# Varying a nanobody against a Bacillus ASCH domain-containing protein

The starting design is a nanobody (VHH) that sits against an ASCH domain-containing protein from Bacillus, mainly using its CDR2 and CDR3 loops.

Starting nanobody: QVQLVESGGGVVQPGRSLRLSCAASGFTFGYDITGWYRQAPGKQRELVASIFGGTDGAYYADSVKGRFTISRDNSKNTMYLQMNSLKPEDTAVYYCAKLGLRSYDDDDNVWGQGTQVTVSS

Target: MNETVHDLKIMPQYLWAVKTGIKGFEIRKNDREFQVGDILRLREYKDGQYTGRLVLGRITFITSFEQKDNYVVLNFKRLRLDEAV

Predicted complex (target, then binder):
Amino acid sequence: MNETVHDLKIMPQYLWAVKTGIKGFEIRKNDREFQVGDILRLREYKDGQYTGRLVLGRITFITSFEQKDNYVVLNFKRLRLDEAV
Amino acid sequence: QVQLVESGGGVVQPGRSLRLSCAASGFTFGYDITGWYRQAPGKQRELVASIFGGTDGAYYADSVKGRFTISRDNSKNTMYLQMNSLKPEDTAVYYCAKLGLRSYDDDDNVWGQGTQVTVSS
């Protein structure tokens, strides 16, 4: 099975919320053809640079319900780094 | 229309404390992600602290962790930043913000006008 990995920028406070389990979704423009089962690689981005911190998540549910055109809600389950390899 | 008004800034000596307030109209604290940013002269605006609605959790930048505390009082529709052990490096204009849904930049943020904090002897 071809497992697509999407690299996405995320600011520190949102990465913190994902890592702590407060936030389990992303609202993004659907410019990547996201599919259930794909991997989000949420890379921390601060002051114009990647910091090297990241979180992996597997997309479990996608909806455009009540979103503006071309936006989707990506629900995901956070993965440990060793689970994604 | 969402409006945010900061207050409580001033000039203080190093090691002292200040408490900033952010009064909101046009929305109610308690759901959204809100926070405090600061901008020193010639620097980019940087996140200081964020609080997530309905949770125990607050995010702090490393440079203020352990010294600053973000909080809110939903009955007064006001968010606070308690700033202890102030250093000259904390000198900046402080802005409160309603954070947008764009987790990769701050273009969707709604900003207050800012309040000046100056830490000098």

Numbering runs sequentially along each chain, without an antibody scheme. In CDR2, binder F52 rests against target W16, A17 and I22, and binder Y59 against target P12, Q13 and W16, a largely helical patch. Binder L47 and L99 also meet target Q13, while binder I33 and G100 engage target Y14. In CDR3, binder S103 hydrogen-bonds to target M11, E26 and R28, and binder Y104 lies against target K9 and R28.

All structures here are computed, and every effect on binding reflects a calculated interface score rather than an experiment. Each design makes replacements in the working design, the best nanobody so far.

## Design 1

What follows from F to Y at position 52 and G to I at position 57, both in CDR2?

Result: The design is predicted to bind worse. Binder I57 leans on target I22, which glycine only grazed, but binder Y52 loses phenylalanine's contacts with target W16 and A17. Binder I33 and Y59 also lose helix contacts, suggesting a poorer overall fit. The start remains the working design.

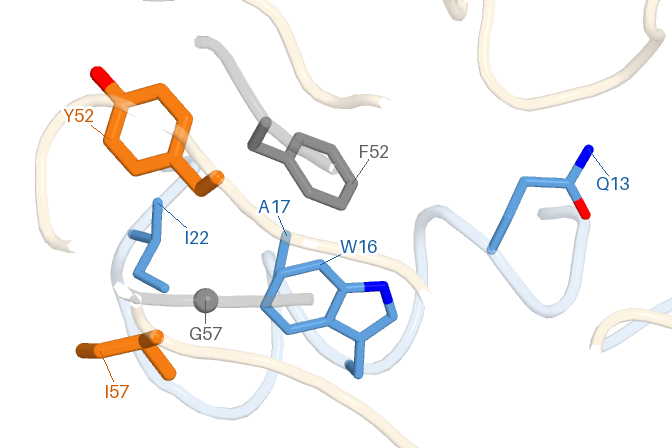
F to Y at position 52 and G to I at position 57, with old side chains gray, new ones orange, and target Q13, W16, A17 and I22 blue. Throughout, dashed lines are the polar contacts of just the one model drawn; the text counts only contacts that most of the models share.

## Design 2

How do F to N at position 52 and G to D at position 57 fare?

Result: This pair is inferior by the score and is dropped. Binder N52 keeps target I22 but gives up W16 and A17, while binder D57 only brushes target W16. Small polar groups probably cover this hydrophobic patch poorly.

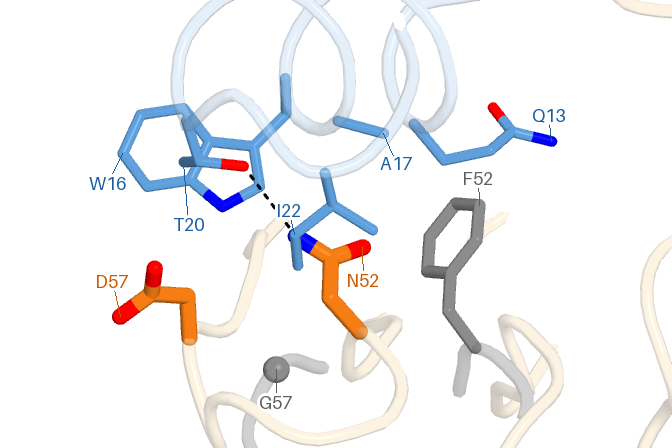
F to N at position 52 and G to D at position 57, near target W16, A17 and I22.

## Design 3

What happens with S to R at position 50 in CDR2 and D to K at position 105 in CDR3?

Result: Predicted binding is far worse, so neither is kept. Originally, binder S50 skims target Q13 and binder D105 skims target M11. The variant cannot be placed reliably on the target, so contacts cannot explain the effect of these longer, positively charged side chains.

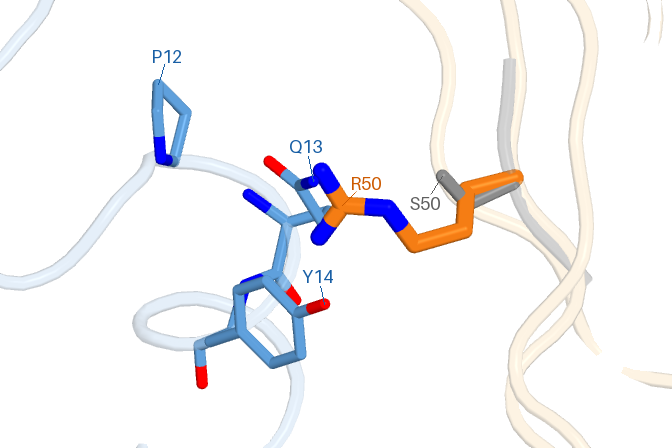
S to R at position 50, with the variant laid onto the earlier design's pose beside target P12, Q13 and Y14.

## Design 4

What is the effect of I to S at position 33 in CDR1 with G to L at position 100 in CDR3?

Result: The replacements are expected to reduce affinity and are set aside. Target Y14 loses both its contact with binder I33 and its hydrogen bond to the binder backbone at position 100. Binder F52 picks up target Y14 but releases I22. Either replacement could be responsible.

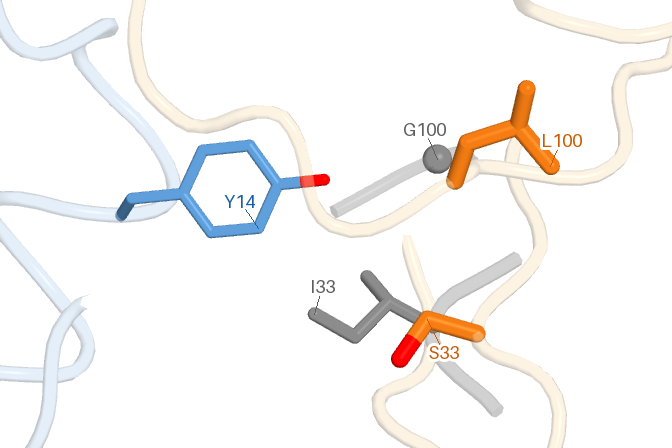
I to S at position 33 and G to L at position 100, with target Y14.

## Design 5

How does F to L at position 52 combine with Y to S at position 104?

Result: The combination is inferior by the score and is not retained. Binder L52 preserves the contacts with target W16, A17 and I22, whereas binder S104 scarcely reaches target K9 and R28. Losing an aromatic ring against those long side chains is the likelier cause, though it is not tested alone.

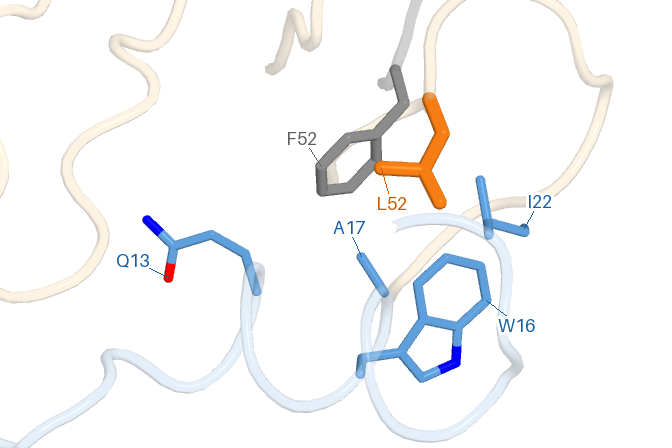
F to L at position 52, facing target W16, A17 and I22.

## Design 6

What comes of F to Y at position 52 with R to L at position 102 in CDR3?

Result: Predicted binding is about the same, and the working design stands. Binder R102 made only glancing contact with target Y14 and Y71, whereas leucine settles against target I27 and Y71. Binder Y52, however, loses target W16 and A17. The gain and loss may cancel.

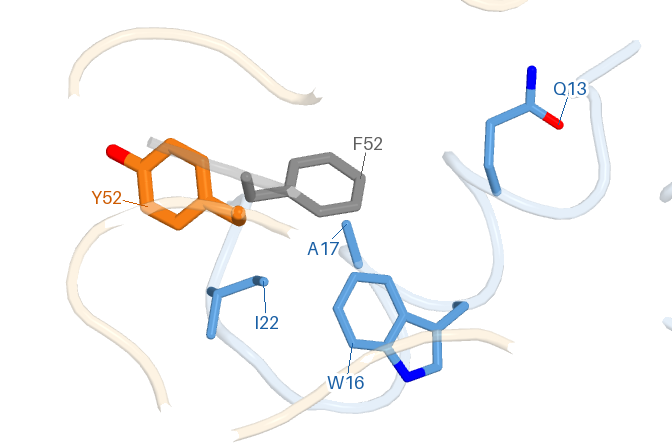
F to Y at position 52, beside target W16, A17 and I22.

## Design 7

What if G to V at position 57 accompanies R to L at position 102?

Result: This design is predicted to bind better and becomes the working design. Binder V57 reaches target T20 and I22, and binder L102 again meets target I27 and Y71. The backbone of binder A58 gains a hydrogen bond to target W16, although binder F52 loses that residue. Added nonpolar contact plausibly helps, but neither replacement can take sole credit.

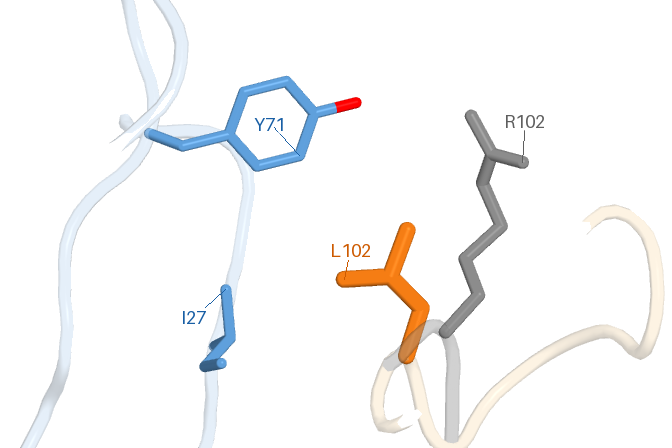
R to L at position 102, with target I27 and Y71.

## Design 8

How do V to Y at position 57 and G to F at position 100 affect the interface?

Result: They are expected to reduce affinity greatly and are discarded. Binder Y57 trades target T20 for W16, and binder F100 keeps the backbone hydrogen bond to target Y14. Elsewhere, hydrogen bonds from binder A58 to target W16 and from binder S103 to target R28 disappear. The added bulk may displace neighbouring residues.

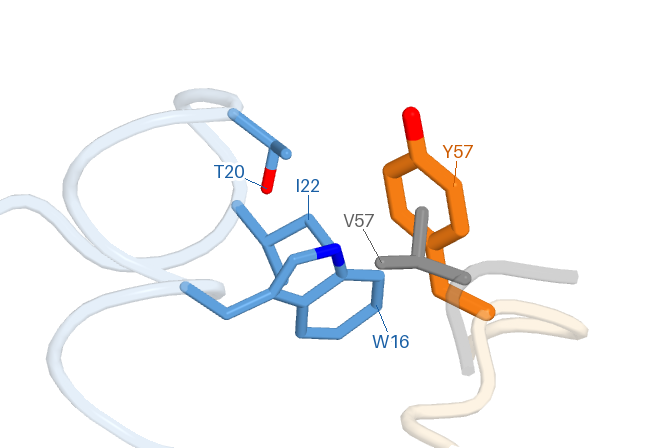
V to Y at position 57, near target W16, T20 and I22.

## Design 9

What does D to T at position 105 do alone?

Result: The design is superior by the score, so T105 joins the working design. Both aspartate and threonine only graze target M11, and the contacts do not explain the gain. Removing a charge near methionine is one possible reason.

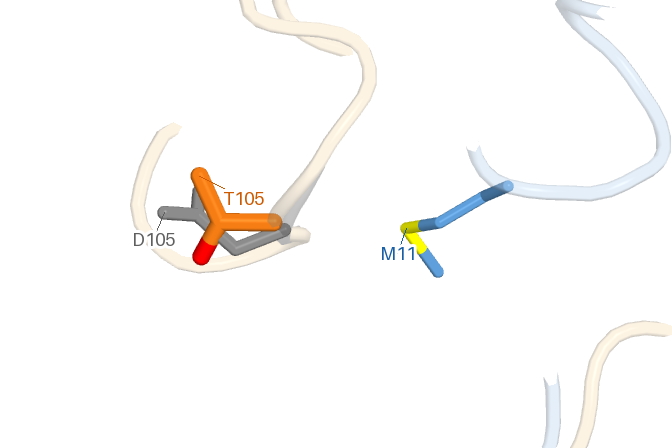
D to T at position 105, beside target M11.

## Design 10

What follows from L to R at position 99 and Y to W at position 104, both in CDR3?

Result: The variant is far inferior by the score and is dropped. Binder L99 lay against target Q13, whereas arginine contacts and hydrogen-bonds to target Y14. Binder W104 retains target K9 and R28, but binder A58 loses its bond to target W16. Partly burying arginine's charge could be costly, as could fitting the larger ring.

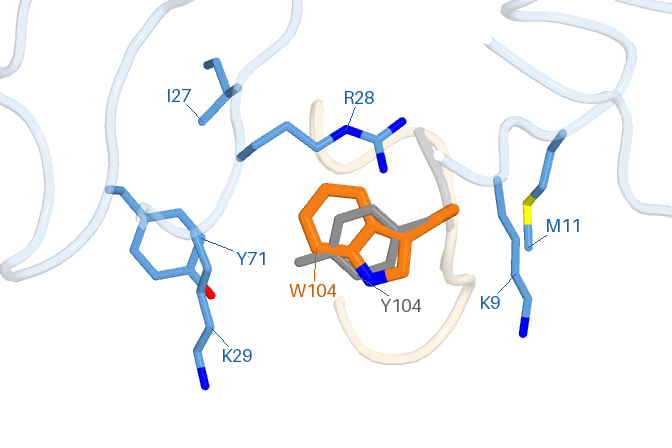
Y to W at position 104, among target K9, M11, I27 and R28.

## Design 11

How does A to Y at position 58 in CDR2 fare?

Result: It is expected to reduce affinity, so alanine stays. The hydrogen bond to target W16 survives, as it uses the binder's backbone. Binder T55 gains target I22 while binder L102 loses target Y71, suggesting that the larger residue shifts how the nanobody sits.

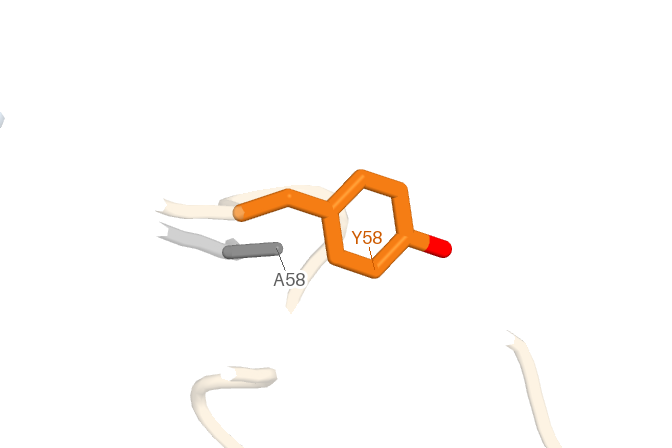
A to Y at position 58, with no target residue close enough to be drawn.

## Design 12

What is the effect of Y to S at position 59?

Result: The nanobody is predicted to bind worse, and tyrosine is retained. Binder Y59 spans target P12, Q13 and W16, but serine reaches only W16. The neighbouring backbone hydrogen bond from binder A58 also goes. A hydroxyl alone apparently cannot replace a broad ring along this helix.

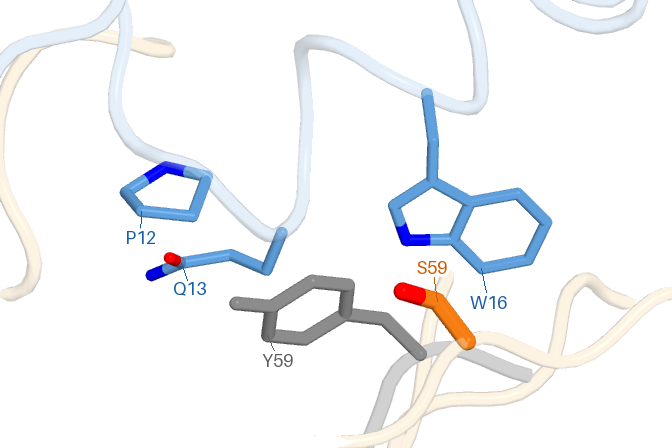
Y to S at position 59, facing target P12, Q13 and W16.

## Design 13

What does F to I at position 52 do alone?

Result: Expected affinity is essentially unchanged, and the working design keeps phenylalanine. Binder I52 holds target A17 and I22 and exchanges Q13 for W16. A branched hydrophobic side chain seems to serve here about as well as an aromatic one.

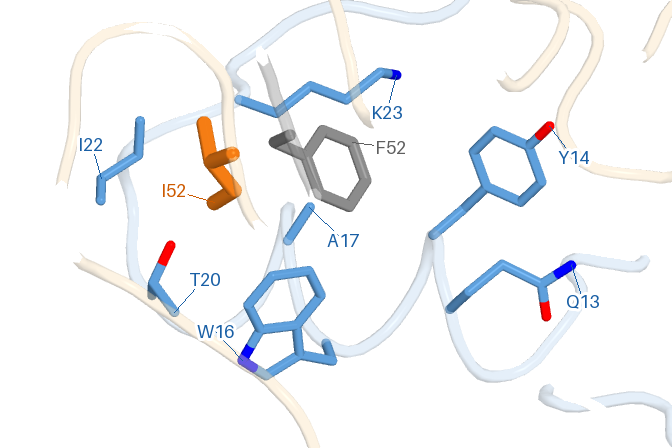
F to I at position 52, among target Q13, W16, A17 and I22.

## Design 14

What happens with G to P at position 53 and V to G at position 57, both in CDR2?

Result: The pair is expected to enhance affinity, and both enter the working design. Binder P53 makes no lasting target contact, while binder G57 gives up valine's contact with target I22. Binder T55 now meets that residue, and binder F52 regains target W16, although binder A58 loses its hydrogen bond. Proline restricts a backbone and glycine frees it, so together they may reshape the loop favorably.

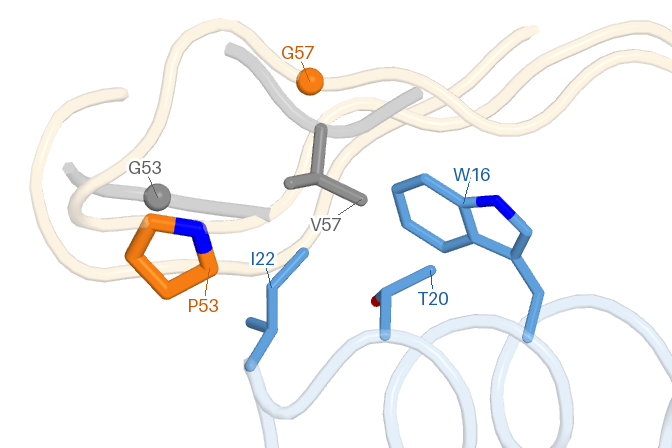
G to P at position 53 and V to G at position 57, with target W16, T20 and I22.

## Design 15

How does F to Y at position 52 combine with L to Y at position 102?

Result: The design is about level by the score and is not adopted. Binder Y52 keeps most of phenylalanine's contacts, losing target Y14 but hydrogen-bonding to the backbone of target Q13. Binder Y102 covers target I27 and Y71 as leucine does. Similar coverage may explain the similar outcome.

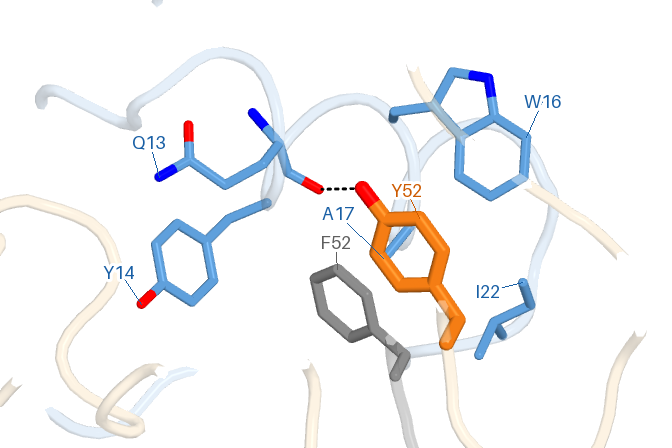
F to Y at position 52, near target Q13, Y14, W16, A17 and I22.

## Design 16

What comes of F to N at position 52 with L to Y at position 99?

Result: Binding is predicted to be far worse, and neither is kept. Binder F52 touched target Q13, Y14, W16, A17 and I22, but asparagine retains only I22. Binder Y99 adds target Y14, while binder T55 and Y59 lose contacts. As in design 2, uncovering the hydrophobic patch is a plausible cause, though position 99 may contribute.

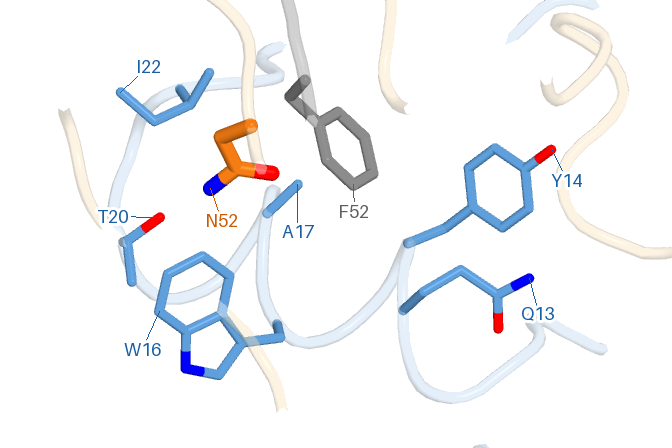
F to N at position 52, beside target Q13, Y14, W16, A17 and I22.

## What the target wants from a binder

Design 14 is the best overall and is far superior to the start by the score. It carries G to P at position 53, R to L at position 102 and D to T at position 105, with position 57 back at glycine.

Final nanobody: QVQLVESGGGVVQPGRSLRLSCAASGFTFGYDITGWYRQAPGKQRELVASIFPGTDGAYYADSVKGRFTISRDNSKNTMYLQMNSLKPEDTAVYYCAKLGLLSYTDDDNVWGQGTQVTVSS

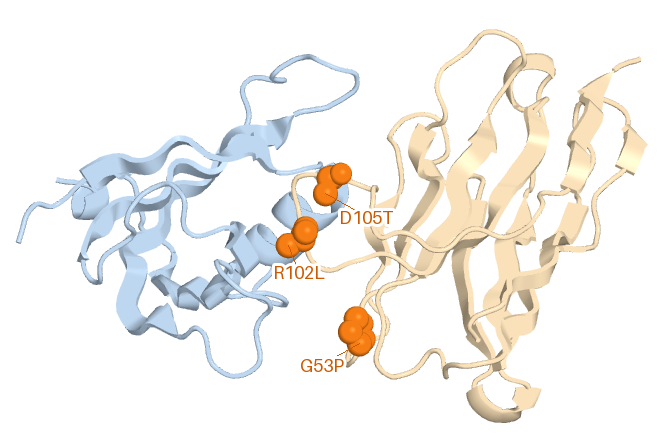
The whole final complex, with the target pale blue, the binder pale orange and side chains that differ from the start as orange spheres.

Against the target's helix and nearby I22, the predictions favor a sizeable hydrophobic residue at binder position 52, such as F or I, and tyrosine at 59. Binder P53 and G57 are favored as a pair. In CDR3, L or Y at 102 covers target I27 and Y71, and threonine is preferred to aspartate at 105. Binder S103 supplies hydrogen bonds but is never varied.

The predictions also favor keeping binder I33, S50, L99, G100 and Y104, although that evidence comes from paired replacements. They argue against small polar residues at binder positions 52 and 59, tyrosine at 58, bulk at 100, and positive charges introduced together at 50 and 105.